Student: The target is a DUF6916 domain-containing protein from unclassified Solimonas: MMTFETFDSLLSQPFELESAEGYRLPLQLAECQRACAGGPPGGFSLIFETDVQPHWPQGTYWLHHPALTPEILFVVPIGPPPASGLMRYQIVFG

The starting antibody Fv, with heavy (HC) and light (LC) chains each numbered sequentially, is: VH: QVQLKESGPGLVQPSQTLSLTCTVSGFSSKYAPFNWVRQATGRGLEWMGGVWSDGDTYYNSALKSRLTITRDTSKSQVFLKMHSLQSEDTATYYCARILISVRNGSLFLDAWGQGTTVTVSS VL: DIQMTQSPASLSASLGETVTIECRASEDIDDALAWYQQKPGKSPQLLIYNADILHTGVPSRFSGSGSGTQYSLKINSLQSEDVASYFCQHSDDNPLTFGGGTKLELK

Backbone model:
Amino acid sequence: MMTFETFDSLLSQPFELESAEGYRLPLQLAECQRACAGGPPGGFSLIFETDVQPHWPQGTYWLHHPALTPEILFVVPIGPPPASGLMRYQIVFG
Amino acid sequence: QVQLKESGPGLVQPSQTLSLTCTVSGFSSKYAPFNWVRQATGRGLEWMGGVWSDGDTYYNSALKSRLTITRDTSKSQVFLKMHSLQSEDTATYYCARILISVRNGSLFLDAWGQGTTVTVSS
Amino acid sequence: DIQMTQSPASLSASLGETVTIECRASEDIDDALAWYQQKPGKSPQLLIYNADILHTGVPSRFSGSGSGTQYSLKINSLQSEDVASYFCQHSDDNPLTFGGGTKLELK
Repeated sequence: MMTFETFDSLLSQPFELESAEGYRLPLQLAECQRACAGGPPGGFSLIFETDVQPHWPQGTYWLHHPALTPEILFVVPIGPPPASGLMRYQIVFG
Repeated sequence: QVQLKESGPGLVQPSQTLSLTCTVSGFSSKYAPFNWVRQATGRGLEWMGGVWSDGDTYYNSALKSRLTITRDTSKSQVFLKMHSLQSEDTATYYCARILISVRNGSLFLDAWGQGTTVTVSS
Repeated sequence: DIQMTQSPASLSASLGETVTIECRASEDIDDALAWYQQKPGKSPQLLIYNADILHTGVPSRFSGSGSGTQYSLKINSLQSEDVASYFCQHSDDNPLTFGGGTKLELK
């Protein structure tokens, strides 16, 4: 099983989050990072970016991509980086 | 409402090359990977190979020497070419969309075309 | 190549019965397993992925279980529309392979 490698192969591709109300948030996969410390073996994180307002709160959302099975995942907004100005969202796999 | 439709010659002669087209509609095919699977009458299913969204390919090693799978994303089409046909290649040929499991990377075929029957004359 | 062995090859059951179809992999496939239904004259349709997760739109009377090398598909309360051939499939390694199929008929 190579789930990190799957997401790594999808870098820069468009994804969508789906809320419980059915709203969709388009975003792009910007980073895939293997866990360095404190995580279980095989852990990794994803960073998504979007220019869409308004920002979505922390919560559980469906993650959609044409190549992936849909999955409900815990999504955390993280502060905007100075260089891009884009809103960033993190998903951690453990 | 993803729809896949295979088209091809129906009847071919031995040693000829098979060319099949899968036309995809109802969804953006640009980011989806696709496979070809065949089924001979009264037999099981045989995975042939596929193409990732970036055009990279992967093949069943038993068929690799005579099989080419390609895609044209701008036309939402996936192609199969198979050389040196024999009577054992008589089958219904399906194209299918692949989903990759977020949980473990498994591959599943969630949307299948109706299939196109290819008969290799004896 | 990983071989997938299905049993039984065919079975007959009555409406309302519970049936179980087995699938054995020649080596551990780590839940990289799907089940497909193929009704007569139709293309296959995905029922179960990741060994036990129902695909969208599949009736809840279908369920999957198993791990390692041994997997099962269960159909509770058999309906007439369940007359079909059923195939398991692994995707743990290249090539992807299917079981030989199980033909389900009504008594």

Tutor: Every structure and binding outcome we discuss is a computational prediction, not a measurement.

Student: What happens to binding in the HC R103S variant?

Tutor: It likely drops sharply. HC R103 forms a salt bridge with target E71 and a backbone hydrogen bond to target T3. Serine is short and uncharged, so losing the bridge may matter here, but the variant cannot be placed reliably on the target.

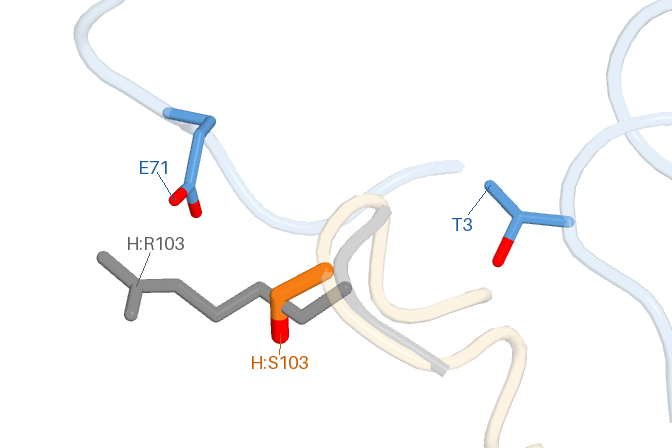
HC R103S near target T3 and E71, with the old side chain gray, the new one orange and target residues blue. Here and below, any dashes link polar atoms that lie close in one sampled model; some don't hold up in repeat predictions, and the text doesn't count them.

Student: Does HC R97Y outperform the starting design?

Tutor: No, it is predicted to underperform. HC R97 only grazes target P66, and the tyrosine's position is uncertain, so the contacts don't explain the loss.

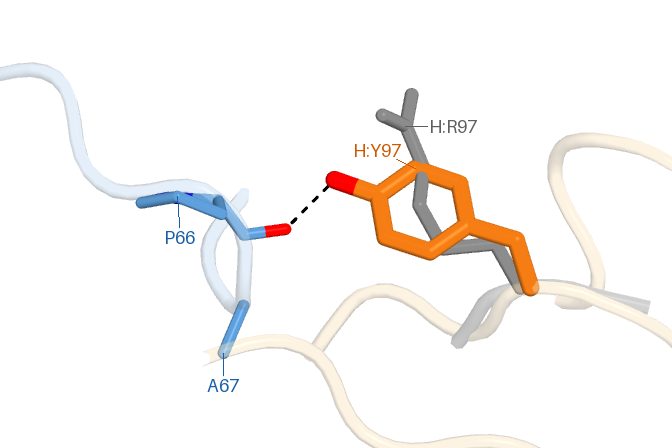
HC R97Y beside target P66 and A67.

Student: With HC Y31M/S101Y, would the complex be more or less stable?

Tutor: Much less stable, by prediction, with no dependable bound structure. HC Y31 rests against target Q13, P14 and P66, while HC S101 skims target T3 and T69. Removing one ring or adding the other could be responsible.

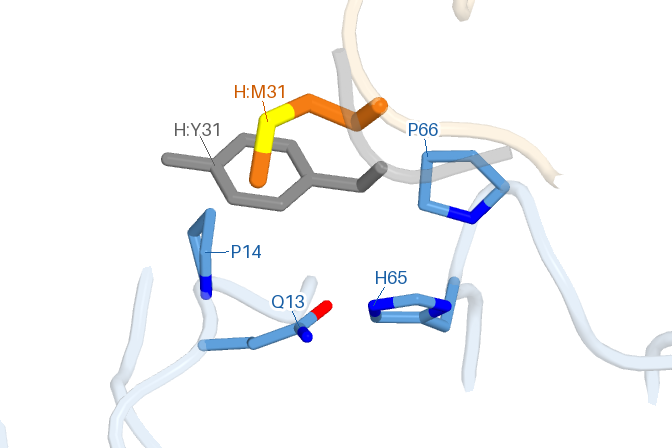
HC Y31M laid onto the earlier pose, with target Q13, P14, H65 and P66.

Student: Is the antibody a worse binder after HC A32L?

Tutor: Yes, it is expected to bind worse. The alanine lightly touches target P66. Leucine might crowd the loop, though no clear binding arrangement emerges to support that.

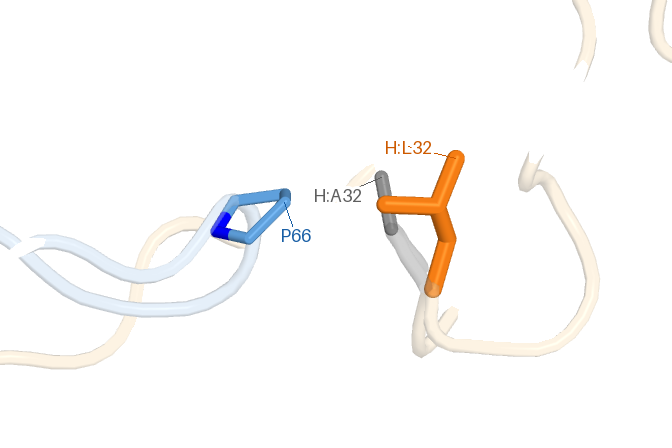
HC A32L next to target P66.

Student: What happens to binding with HC I100T/F108L?

Tutor: It likely falls steeply. HC I100 packs against target T6 and L68, and its backbone pairs with those of target A67 and T69. HC F108 just reaches T69. Smaller, polar threonine may suit target L68 poorly, but the new contacts are unresolved and either replacement could contribute.

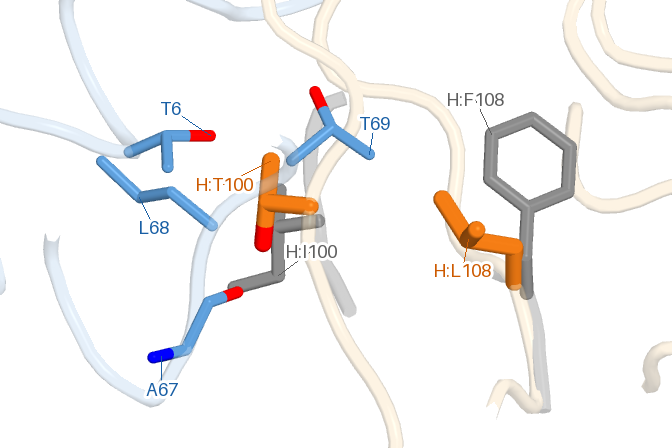
HC I100T/F108L laid onto the earlier pose, with target T6, A67, L68 and T69.

Student: Does HC L107W/LC A32E outperform the starting design?

Tutor: Yes, it is predicted to, and it becomes the best design so far. Neither residue at HC 107 touches the target steadily, while LC E32 brushes target M1, where alanine had no lasting contact. Elsewhere, HC W52 gains packing on target S9, and HC F108 takes over from LC Y49 against target T69, although HC V102 loses its backbone hydrogen bond to target T3. The benefit may come indirectly from the loops resettling.

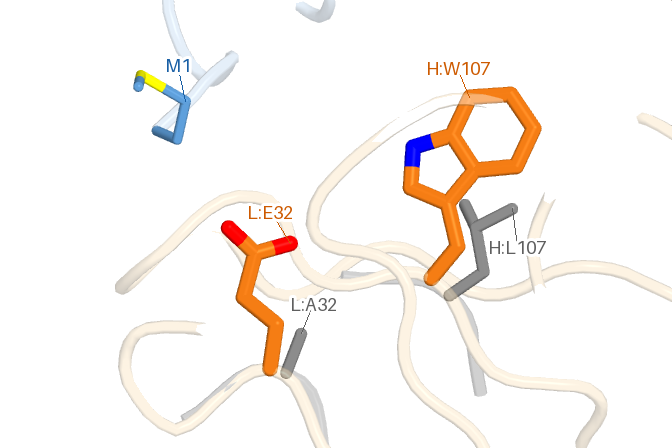
HC L107W/LC A32E with target M1.

Student: Would HC L99Y/LC E32S make that complex more or less stable?

Tutor: Far less stable, as modelled. HC L99 lies against target A67, L68 and T69, where tyrosine may be too bulky, and serine removes the charge near target M1. Without a trustworthy pose or separate variants, the cause stays open.

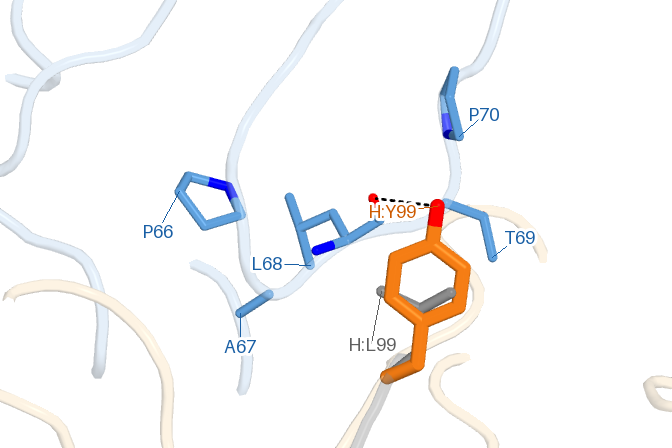
HC L99Y beside target P66 through P70.

Student: Is binding worse after HC S53A/R103S than in the best design so far?

Tutor: No, predicted binding is about the same, and the pair is not kept. HC 53 loses its hydrogen bond to target Q13 and HC 103 its salt bridge to target E71, leaving only faint contacts. Since HC R103S alone is very costly in the starting design, the need for that bridge apparently depends on the surrounding sequence.

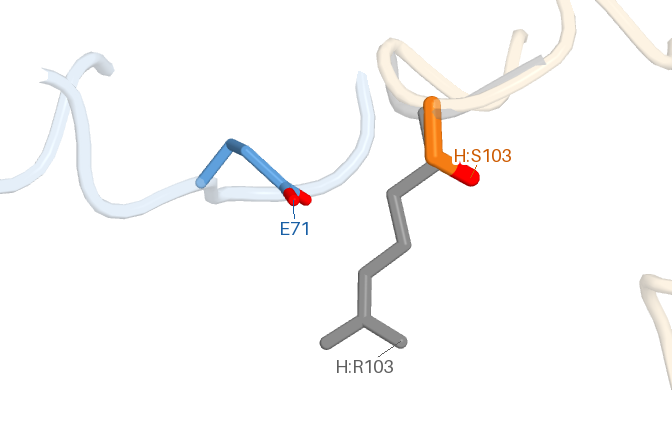
HC R103S with target E71.

Student: What happens to binding with HC R103Y?

Tutor: It likely goes down a long way, and the pose becomes uncertain. Tyrosine cannot replace arginine's charge pairing with target E71. Because the previous variant tolerates serine, the rigid ring may also be at fault.

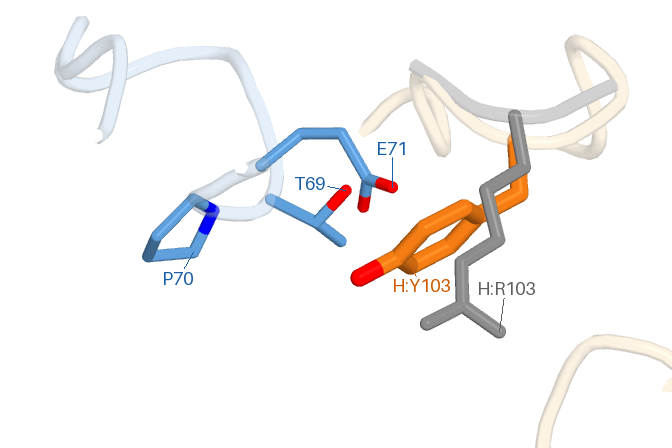
HC R103Y laid onto the earlier pose, with target T69, P70 and E71.

Student: Does HC P33I outperform the best design so far?

Tutor: Yes, computed binding improves, so it is carried forward. Both residues sit against target A67. LC E32 now packs on target M1, while HC L99 loses its packing on target T69. Isoleucine may keep the nonpolar contact while freeing the backbone from proline's constraint.

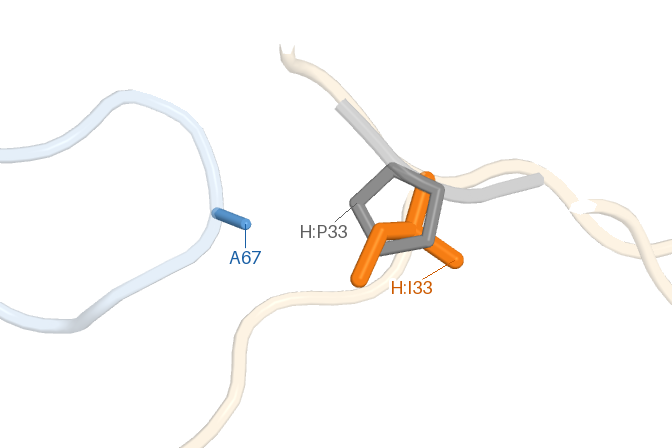
HC P33I beside target A67.

Student: If HC I100V/LC D92E went in, would the complex be more or less stable?

Tutor: Less stable, the prediction says. Valine keeps isoleucine's backbone bonds and its contacts with target T6 and L68, and either acid at LC 92 only skims target M1. LC E32 loses its packing on M1. Valine may fill its space less well, but that effect isn't isolated.

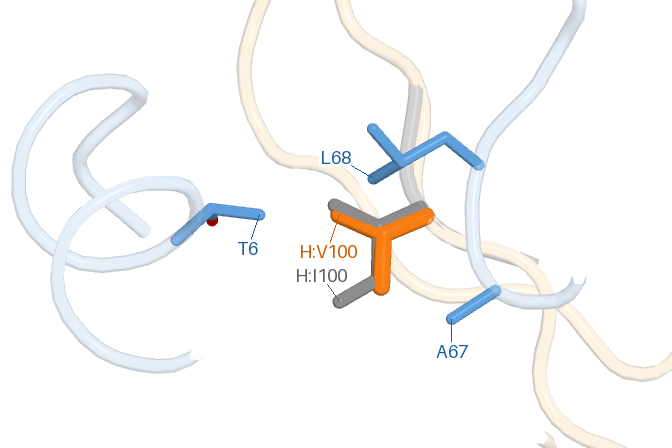
HC I100V with target T6, A67 and L68.

Student: Is the antibody a worse binder after LC P95I?

Tutor: No, it is predicted to bind better, and the replacement stays. Neither residue makes lasting contact with the target, and LC E32 loses its packing on target M1 here too. The contacts don't account for this gain.

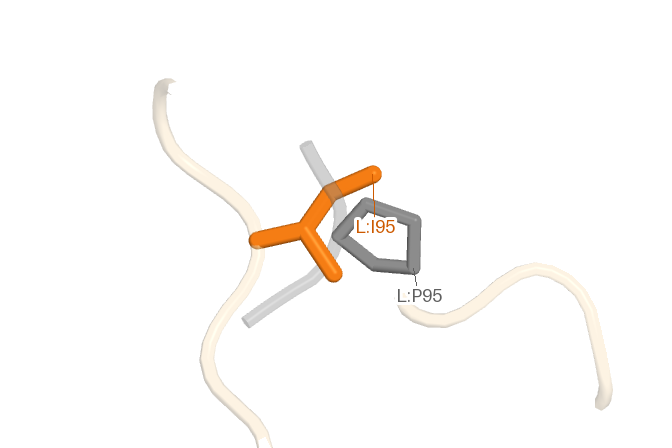
LC P95I, with no target residue close enough to draw.

Student: What happens to binding in the HC Y31L/S101Q variant?

Tutor: It likely weakens greatly, with no reliable placement on the target. Leucine lacks the flat ring that meets target Q13, P14 and P66, and glutamine adds length near target T3 and T69. Again, the two positions can't be disentangled.

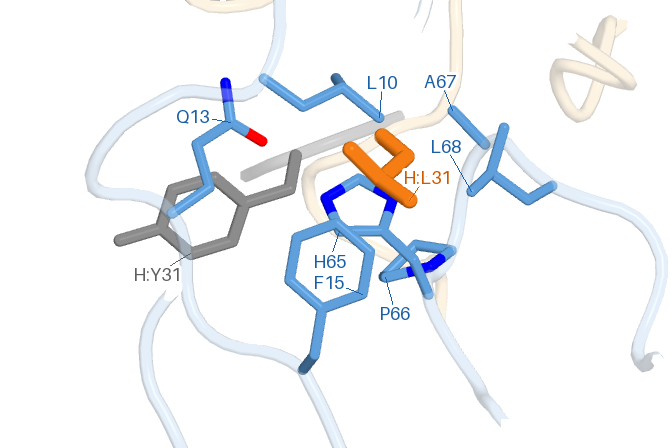
HC Y31L laid onto the earlier pose, with nearby target residues including Q13, H65 and P66.

Student: Does HC Y31R alone outperform the best design so far?

Tutor: No, it is predicted to underperform by a wide margin. Arginine still reaches target P14 and P66 but loses the packing on target Q13. Aromatic rings stack well against prolines, so the ring probably matters, which also fits the methionine and leucine variants.

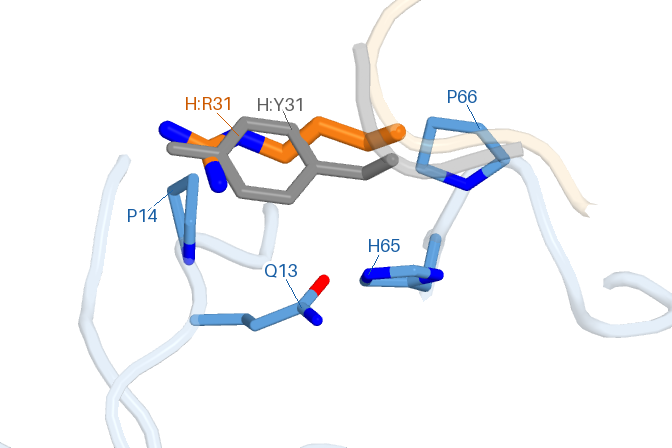
HC Y31R with target Q13, P14, H65 and P66.

Student: Would HC N104S leave the complex more or less stable?

Tutor: About equally stable, as computed, so asparagine stays. It grazes target M2 and T3, and serine grazes target M1 and T3. Neither side chain seems to contribute much.

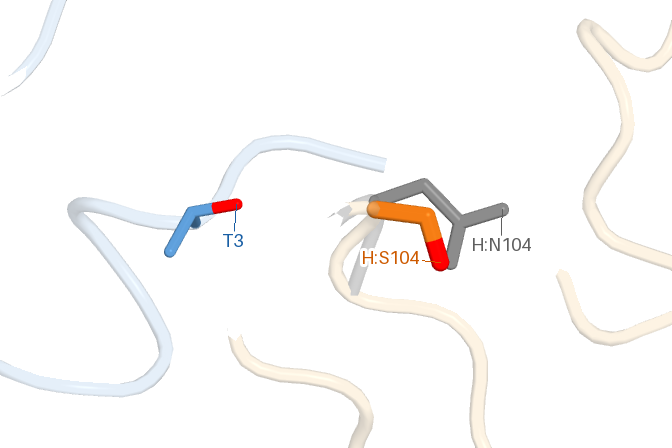
HC N104S near target T3.

Student: Is binding worse after HC I100Y/LC Y49S?

Tutor: No, it is expected to be better, and this becomes the best design so far. HC Y100 keeps isoleucine's contacts, adds packing on target M2 and F7, and hydrogen bonds to the backbone of target T3. HC V102 gains target M2 and L73, and HC N104 pairs backbones with target M1. In exchange, HC L99 stops packing on target L68, and HC R103 keeps only its salt bridge to target E71. LC Y49, by now back against target T69, loses that contact as serine. Tyrosine's larger surface and hydroxyl plausibly help at HC 100, but the credit belongs to the pair.

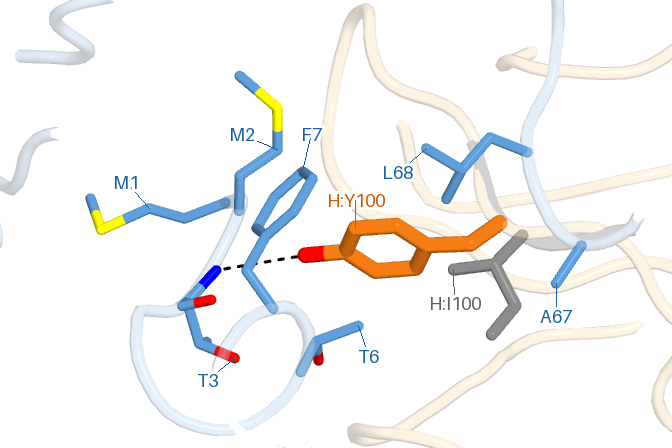
HC I100Y among target M1, M2, T3, T6, F7, A67 and L68.

Student: What happens to binding with HC R103I?

Tutor: It likely plunges, and no convincing bound pose remains. Isoleucine cannot form arginine's salt bridge with target E71, and a branched, oily side chain may be a poorer neighbour for that acid than small, polar serine.

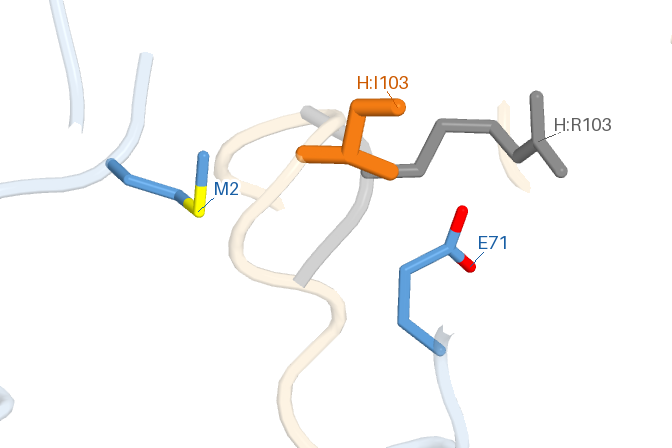
HC R103I laid onto the earlier pose, with target M2 and E71.

Student: Does LC E32W/D93E outperform the best design so far?

Tutor: No, its predicted binding is far weaker. LC E32 hydrogen bonds to the backbone of target M1, and tryptophan trades that for packing on target M2. LC 93 goes from brushing target T3 to packing on M2 as well. HC Y100 shifts from target F7 toward T3, while HC V102 gains F7 but loses M2 and its backbone bond to target T69. The new packing may come at the expense of the central heavy-chain loop.

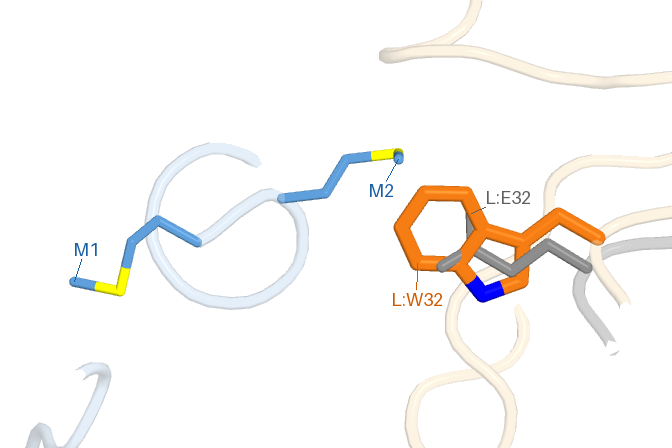
LC E32W with target M1 and M2.

Student: Which design is best overall?

Tutor: The one carrying HC P33I/I100Y/L107W and LC A32E/Y49S/P95I. It is predicted to bind far better than the start, with a confidently modelled interface. Its sequence is: VH: QVQLKESGPGLVQPSQTLSLTCTVSGFSSKYAIFNWVRQATGRGLEWMGGVWSDGDTYYNSALKSRLTITRDTSKSQVFLKMHSLQSEDTATYYCARILYSVRNGSWFLDAWGQGTTVTVSS VL: DIQMTQSPASLSASLGETVTIECRASEDIDDELAWYQQKPGKSPQLLISNADILHTGVPSRFSGSGSGTQYSLKINSLQSEDVASYFCQHSDDNILTFGGGTKLELK

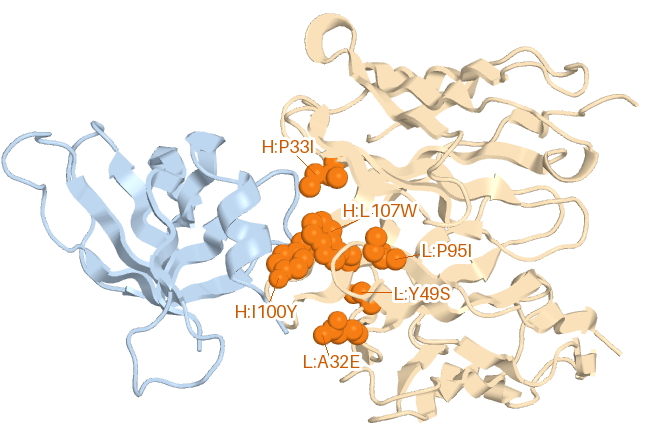
The final complex, with the target pale blue, the binder pale orange and side chains that differ from the start as orange spheres.

Student: What does this target want from a binder?

Tutor: The predictions favor a heavy-chain loop that pairs its backbone with target A67 and T69 while covering the hydrophobic patch of target M2, F7, L68, L73 and F93. Tyrosine at HC 100 and compact, nonpolar valine at HC 102 do this, flanked by HC L99, W107 and F108.

Around that core, they favor an aromatic ring at HC 31 against the target's prolines, isoleucine at HC 33 on target A67, and glutamate at LC 32 by target M1, with HC W52 covering target S9 and L10. Arginine at HC 103 is the safest partner for target E71, although serine is tolerated in one setting. Isoleucine at LC 95 helps without steady contact.

They argue against losing the ring at HC 31, putting tyrosine or isoleucine at HC 103, and introducing leucine at HC 32 or tyrosine at HC 97. Smaller residues at HC 100 and bulkier ones at HC 99, HC 101 or LC 32 also look unfavorable, though that evidence comes only from paired replacements.